The starting design is an 89-residue minibinder, modelled against the gammaproteobacterial UPF0250 protein EA417_04415.

Target: MSDSKMPRIEFPCRYPVKVMGENVDDFPALVLEVGQRHADGLDRDAMSVRASRNGRWVAVTLMIEARSESQLKALHADLQATGRVTLVL

Starting design: SLAIFYYLMELFYKAAKKNISEEDTLDLFILNMEEIEKMPEVEVIGPYKYGLDPKLVKLSQELIDVFKNSRDDEKMLKIIRKIINIIKQ

The two are predicted to dock like this:
Amino acid sequence: MSDSKMPRIEFPCRYPVKVMGENVDDFPALVLEVGQRHADGLDRDAMSVRASRNGRWVAVTLMIEARSESQLKALHADLQATGRVTLVL
Amino acid sequence: SLAIFYYLMELFYKAAKKNISEEDTLDLFILNMEEIEKMPEVEVIGPYKYGLDPKLVKLSQELIDVFKNSRDDEKMLKIIRKIINIIKQ
């Protein structure tokens, strides 16, 4: 039996890059700074932050204008390279 | 959706590799589940592709079911311990 496949992302699109890490040292500001290197016009209006129930972790969402899969992969890699990111969705 | 499994495997492999406590792993799981529901239903972007381990898939589905039905911390922690133990073998 074939497995079903999820559809590929169609570019360009608005894409929510979600990044989780420890709630220390202004983690949301770090995430925004990295995102700005990969997406034009990204500002605080495109960012939202949610904390875990014990406050130790935060999820930062950057709503970006995604133009290619390679852009998203490069952003994911740079986020991971900070050493501060636990998860990227 | 099938994407949830890939997102959860990234969490659990990271938790095992970085020796994140089971309580912190539970808090991250809850945060992650709440953010996953906001993701588009498209092919996963990320640095990892995981093989399908049927034991991990089954346990992950059980964990999701507890989260959606009761959110019972003790039940979720028990399942998380099983998942992490399998990964660390």

The binder lays its second helix across the target's strands, meeting target M20, W57 and A59, with K18, R50, R53 and R56 nearby. Its first helix lies by target T86, L87 and L89, and a loop reaches toward target P7 and H76. All structures and binding outcomes here are computed, not measured.

Each variant is compared with the parent sequence, the best design so far. Mutations are always in the binder.

## Variant 1

Problem: Is predicted binding impaired by Y7->R?

Solution: Yes, impaired. On the first helix, both tyrosine and arginine rest against target L89, so the contacts alone do not explain the loss. A flexible, charged side chain may suit this nonpolar neighbour less well than a ring does. Y7 stays.

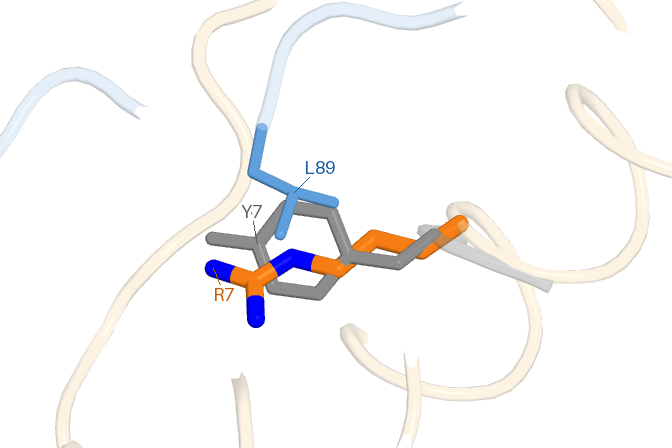
Y7->R beside target L89, with the old side chain gray, the new one orange and target residues blue. In every panel, a dashed line is a polar contact in that particular model; the text follows the consensus of the predictions, so the two can differ.

## Variant 2

Problem: Is the E35->A variant predicted to bind more tightly than the parent sequence?

Solution: No, less tightly. From the second helix, E35 forms salt bridges with target K18 and R50 and lies against M20 and A59. Alanine keeps contact only with K18. Losing both charge pairing and reach probably explains the drop. E35 stays.

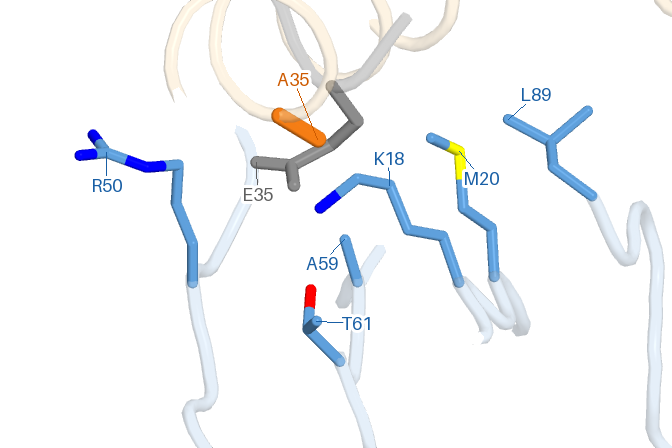
E35->A with target K18, M20, R50 and A59.

## Variant 3

Problem: Categorise E35->D with G46->D by predicted effect: affinity-enhancing, affinity-reducing or affinity-neutral.

Solution: Affinity-reducing, by a large margin. The shorter D35 still pairs with target K18 and R50 but no longer reaches M20 or A59. Loop position 46 makes no steady contact either way, though neighbouring I45 loses target I9 and L72. Shorter reach, a disturbed loop or both could be responsible. Neither mutation is kept.

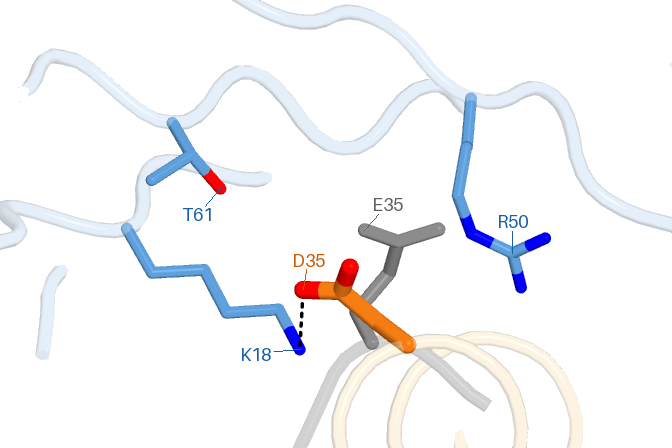
E35->D with target K18, R50 and T61, the old binder laid onto the new pose.

## Variant 4

Problem: Does I36->N impair predicted binding?

Solution: Yes, it does. I36, on the second helix, only grazes target L89, and asparagine makes no steady contact. Binder E35 also rests less closely on target K18. So small a contact hardly explains the result, but a polar residue may unsettle the helix here. I36 stays.

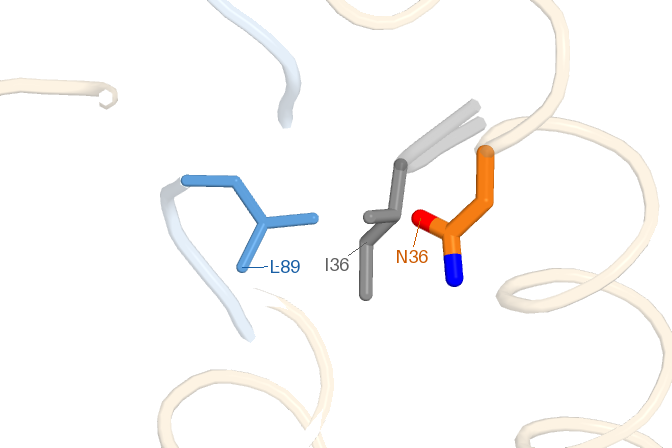
I36->N near target L89.

## Variant 5

Problem: Does the I20->W variant bind more tightly than the parent sequence in the prediction?

Solution: Yes, more tightly. I20, in the loop before the second helix, touches target W57. Tryptophan touches both W57 and T86, and its broad ring plausibly covers more nonpolar surface. Nearby, binder D27 gives up its salt bridge with target R53 and gains a hydrogen bond to S52. This variant becomes the parent sequence.

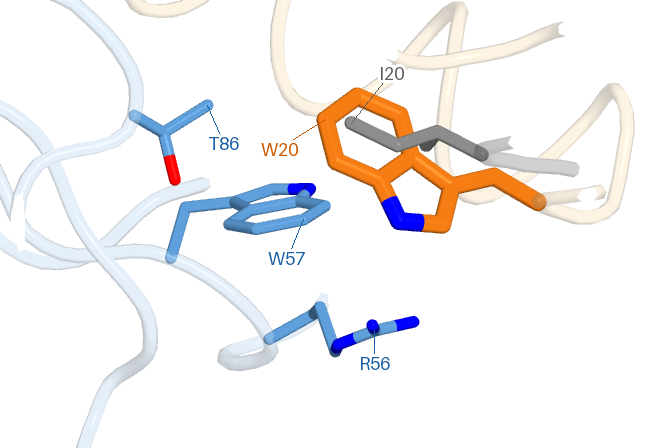
I20->W with target R56, W57 and T86.

## Variant 6

Problem: Is Y7->H with L63->A predicted to be affinity-enhancing, affinity-reducing or affinity-neutral?

Solution: Affinity-neutral. Histidine keeps tyrosine's contact with target L89 and adds a hydrogen bond to the V88 backbone. Position 63, on the third helix, has no steady target contact. The result fits the idea that position 7 suits a ring, though histidine is not tested alone. Neither mutation is kept.

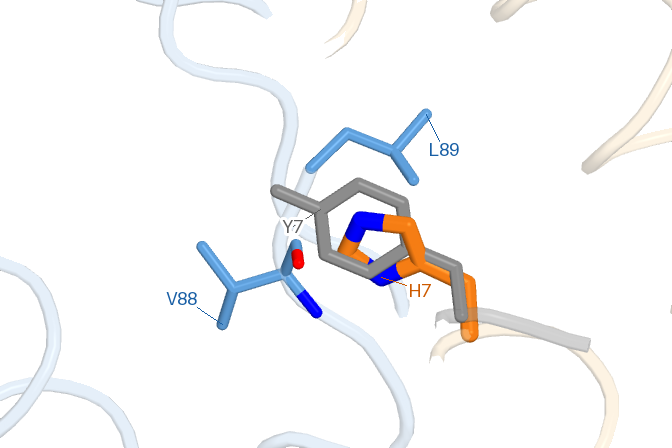
Y7->H with target V88 and L89.

## Variant 7

Problem: Is predicted binding impaired by N32->L with E43->V?

Solution: Not at all; it's enhanced. On the second helix, N32 meets target M20 and L87, and leucine extends to L89 as well. In the loop, E43 touches target I9, whereas valine touches P7. Both mutations replace a polar group beside nonpolar surface, which may be the benefit, but neither can be credited alone. Both join the parent sequence.

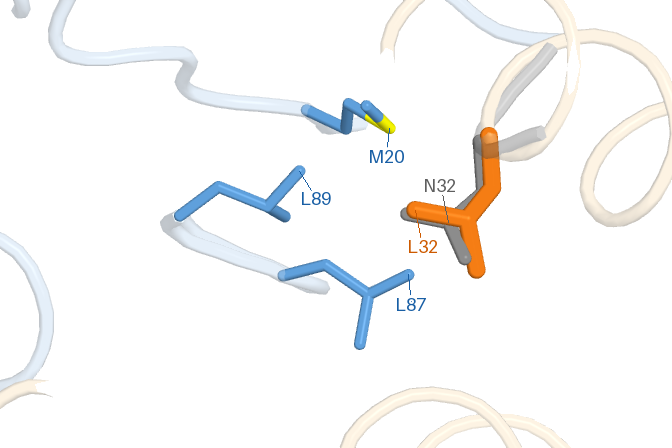
N32->L with target M20, L87 and L89.

## Variant 8

Problem: Is the D24->V variant expected to bind more tightly than the parent sequence?

Solution: No, about as tightly. D24, on the second helix, forms a salt bridge with target R56. Valine loses it and leans on target W57, while the backbone hydrogen bond to W57 survives. The salt bridge seems dispensable, or the new nonpolar contact offsets its loss. D24 stays.

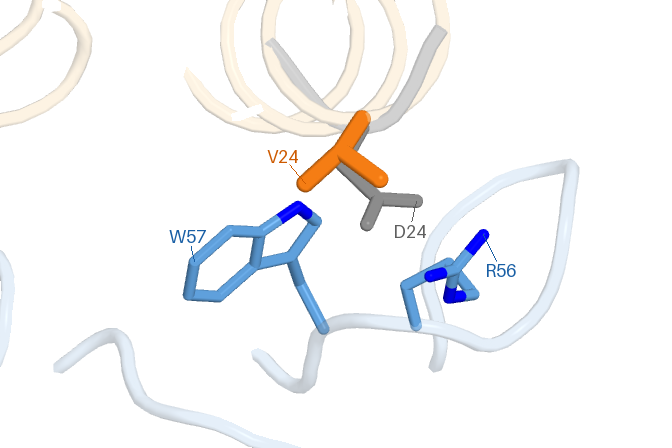
D24->V with target R56 and W57.

## Variant 9

Problem: Categorise the predicted effect of K14->Q: affinity-enhancing, affinity-reducing or affinity-neutral.

Solution: Affinity-neutral. From the first helix, lysine and glutamine each hydrogen-bond to the backbone of target T86, and glutamine also rests against that residue. Either can donate a hydrogen bond, so the positive charge appears unnecessary. K14 stays.

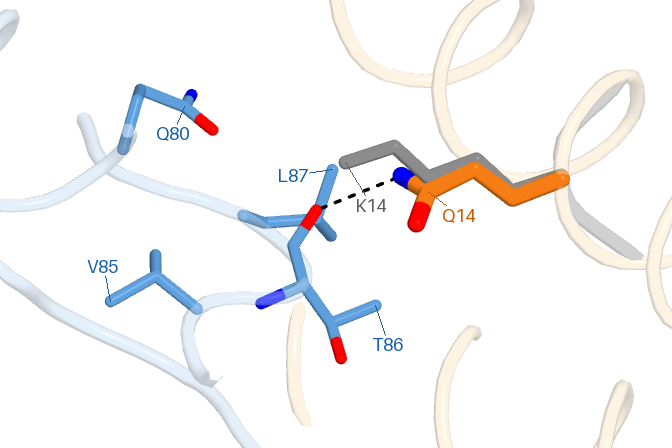
K14->Q with target Q80, V85, T86 and L87.

## Variant 10

Problem: Is modelled binding impaired by V43->M?

Solution: No, it's preserved. V43 touches target P7, while the longer methionine meets R8 and I9 instead. This loop position apparently trades one contact for another at little cost. V43 stays.

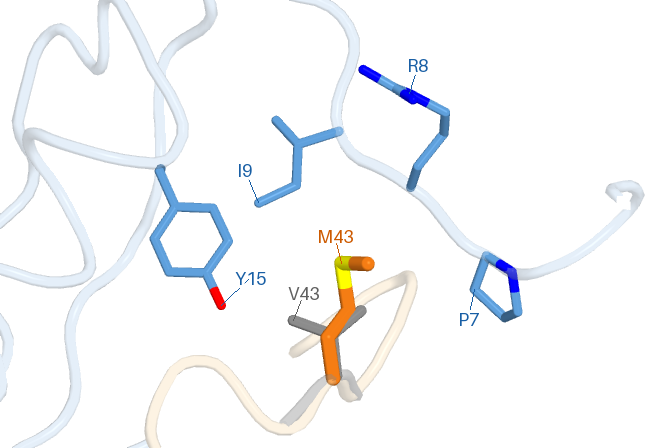
V43->M with target P7, R8, I9 and Y15.

## Variant 11

Problem: Is the variant with L28->F and E41->I predicted to bind more tightly than the parent sequence?

Solution: No, just about as tightly. L28, on the second helix, sits against target M20, W57 and L87, and phenylalanine adds T86. However, binder L11 loses target L87, binder E35 loses target M20, and loop position 41 loses target P7. Gains and losses may cancel. Neither mutation is kept.

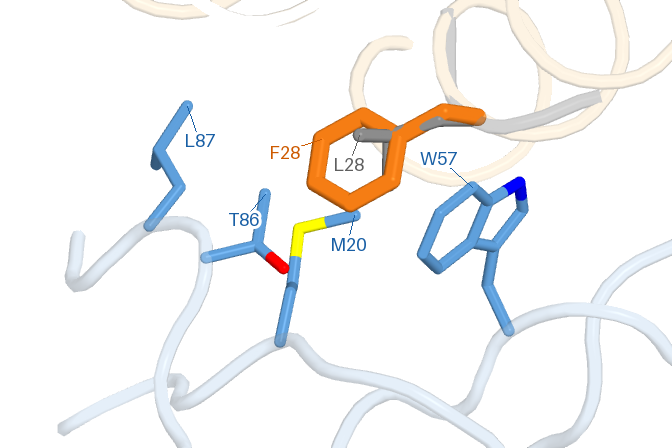
L28->F with target M20, W57, T86 and L87.

## Variant 12

Problem: Is D27->Q computed to be affinity-enhancing, affinity-reducing or affinity-neutral?

Solution: Affinity-neutral. D27, on the second helix, hydrogen-bonds to target S52 and the backbone of R53, N54 and R56. Glutamine retains only the R53 bond, while binder D24 gains one to target N54. The aspartate's network looks replaceable, perhaps because its neighbour compensates. D27 stays.

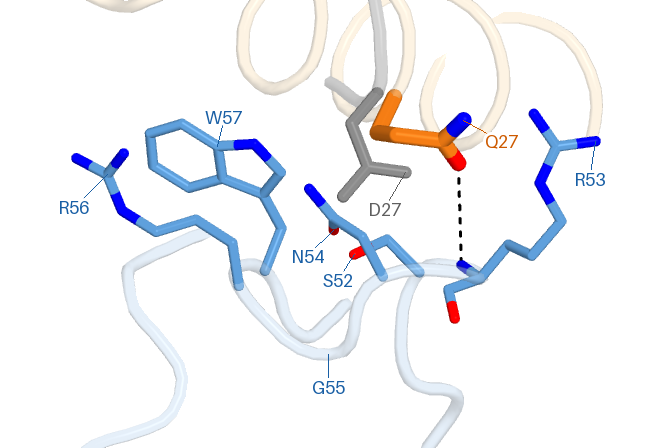
D27->Q beside the target stretch from S52 to W57.

## Variant 13

Problem: Does L32->A impair predicted binding?

Solution: No, it's preserved. Alanine keeps target M20 but loses L87 and L89, while binder Y7 picks up target L87. Leucine's extra reach therefore seems inessential. The gain in variant 7 may owe more to removing asparagine or to the mutation at position 43. L32 stays.

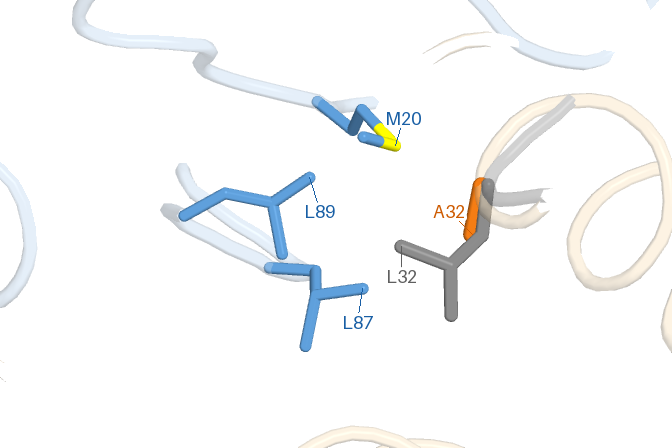
L32->A with target M20, L87 and L89.

## Variant 14

Problem: Does the I45->L variant bind more tightly than the parent sequence in the model?

Solution: No, about as tightly. In the loop, both residues nestle against target Y15, L72, K73 and H76, and leucine loses only M6. Similar size and nonpolar character probably matter more than branching. I45 stays.

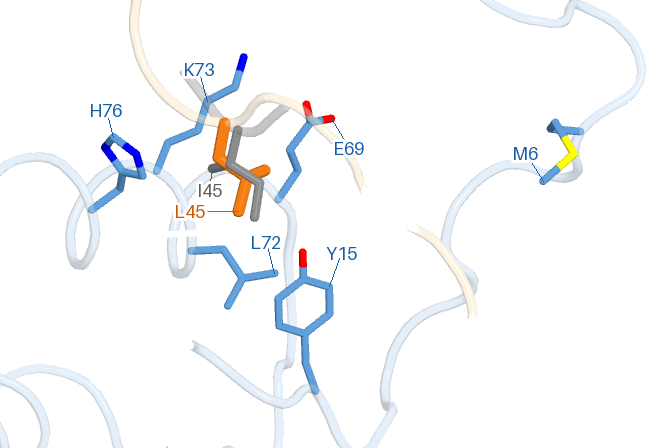
I45->L with target M6, Y15, L72, K73 and H76.

## Variant 15

Problem: Categorise G46->P by predicted effect: affinity-enhancing, affinity-reducing or affinity-neutral.

Solution: Affinity-neutral. Glycine just brushes target K73. Proline meets target H76 and V88, but binder I45 loses target L72 and K73. The loop seems to accept a rigid residue by redistributing its contacts. G46 stays.

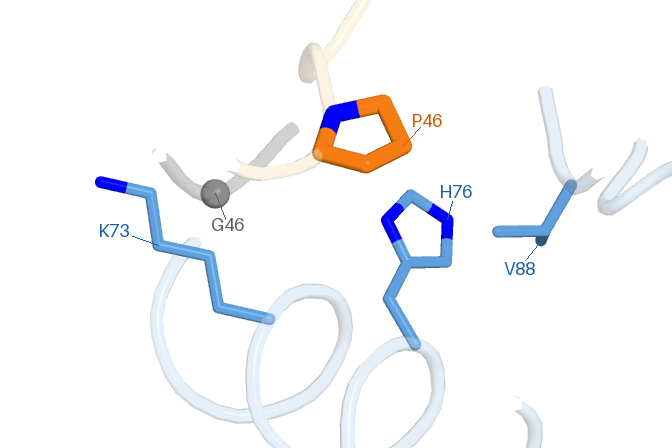
G46->P with target K73, H76 and V88.

## Variant 16

Problem: Is predicted binding impaired by D27->S with V43->L?

Solution: No, it's preserved. Serine replaces the aspartate's network with hydrogen bonds to target N54 and W57. Leucine leaves target P7 for I9 and Y15. This agrees with the tolerance already seen at both positions. Neither mutation is kept.

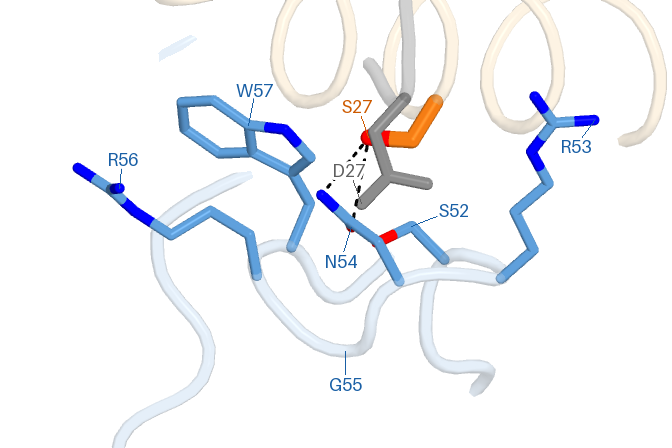
D27->S beside the target stretch from S52 to W57.

## Variant 17

Problem: Is the variant with K38->N and Y48->L predicted to bind more tightly than the parent sequence?

Solution: No, about as tightly. K38, on the second helix, holds a positive charge near target R50, whereas neutral asparagine only skims K18 and R50. Loop position 48 has no steady contact either way. The repulsion may be mild, since the pair of mutations brings no gain. Neither is kept.

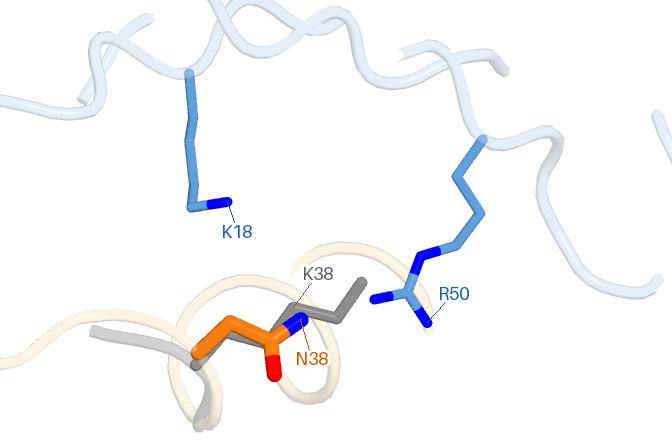
K38->N with target K18 and R50.

## Variant 18

Problem: Is L31->I with E34->D predicted to be affinity-enhancing, affinity-reducing or affinity-neutral?

Solution: Affinity-neutral. On the second helix, L31 contacts target M20, S52, W57, V58 and A59. Isoleucine keeps S52 and A59, loses the rest and gains R50. D34 retains the glutamate's salt bridge to target R50. Conserving each position's chemistry seems sufficient here. Neither mutation is kept.

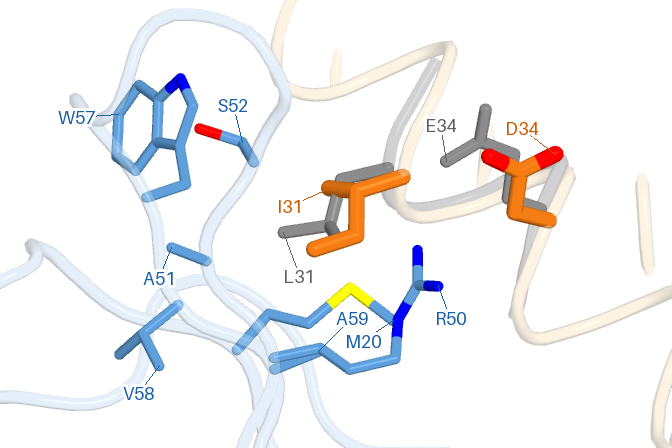
L31->I and E34->D with target M20, R50, S52, W57 and A59.

## The resulting design

The best design is variant 7, carrying I20->W, N32->L and E43->V. It is predicted to bind far better than the starting design, and its interface is modelled with confidence.

Final design: SLAIFYYLMELFYKAAKKNWSEEDTLDLFILLMEEIEKMPEVVVIGPYKYGLDPKLVKLSQELIDVFKNSRDDEKMLKIIRKIINIIKQ

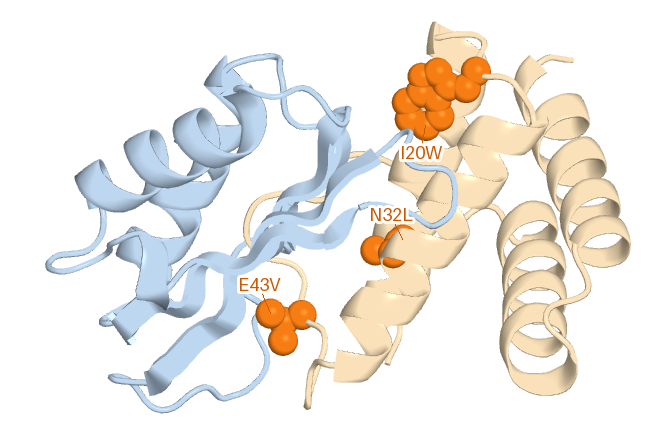
The whole final complex, with the target pale blue, the binder pale orange and side chains that differ from the start as orange spheres.

## What this target wants

The predictions favor nonpolar cover for target M20, W57, L87 and L89, supplied mainly by binder positions 11, 20, 28, 31 and 32. Tryptophan at 20, spanning target W57 and T86, is the clearest individual gain. Position 32 accepts leucine or alanine, and position 7 appears to prefer a ring beside target L89.

They also favor glutamate at binder position 35, which pairs with target K18 and R50 while reaching M20 and A59. Either acid serves at 34. In the binder's loop, nonpolar side chains suit 43 and 45. Binder positions 14 and 27 accept other hydrogen-bonding residues, and 24 can do without its charge.

The mutations to avoid, as predicted, are arginine at 7, alanine at 35, asparagine at 36 and, above all, aspartates at 35 and 46 together.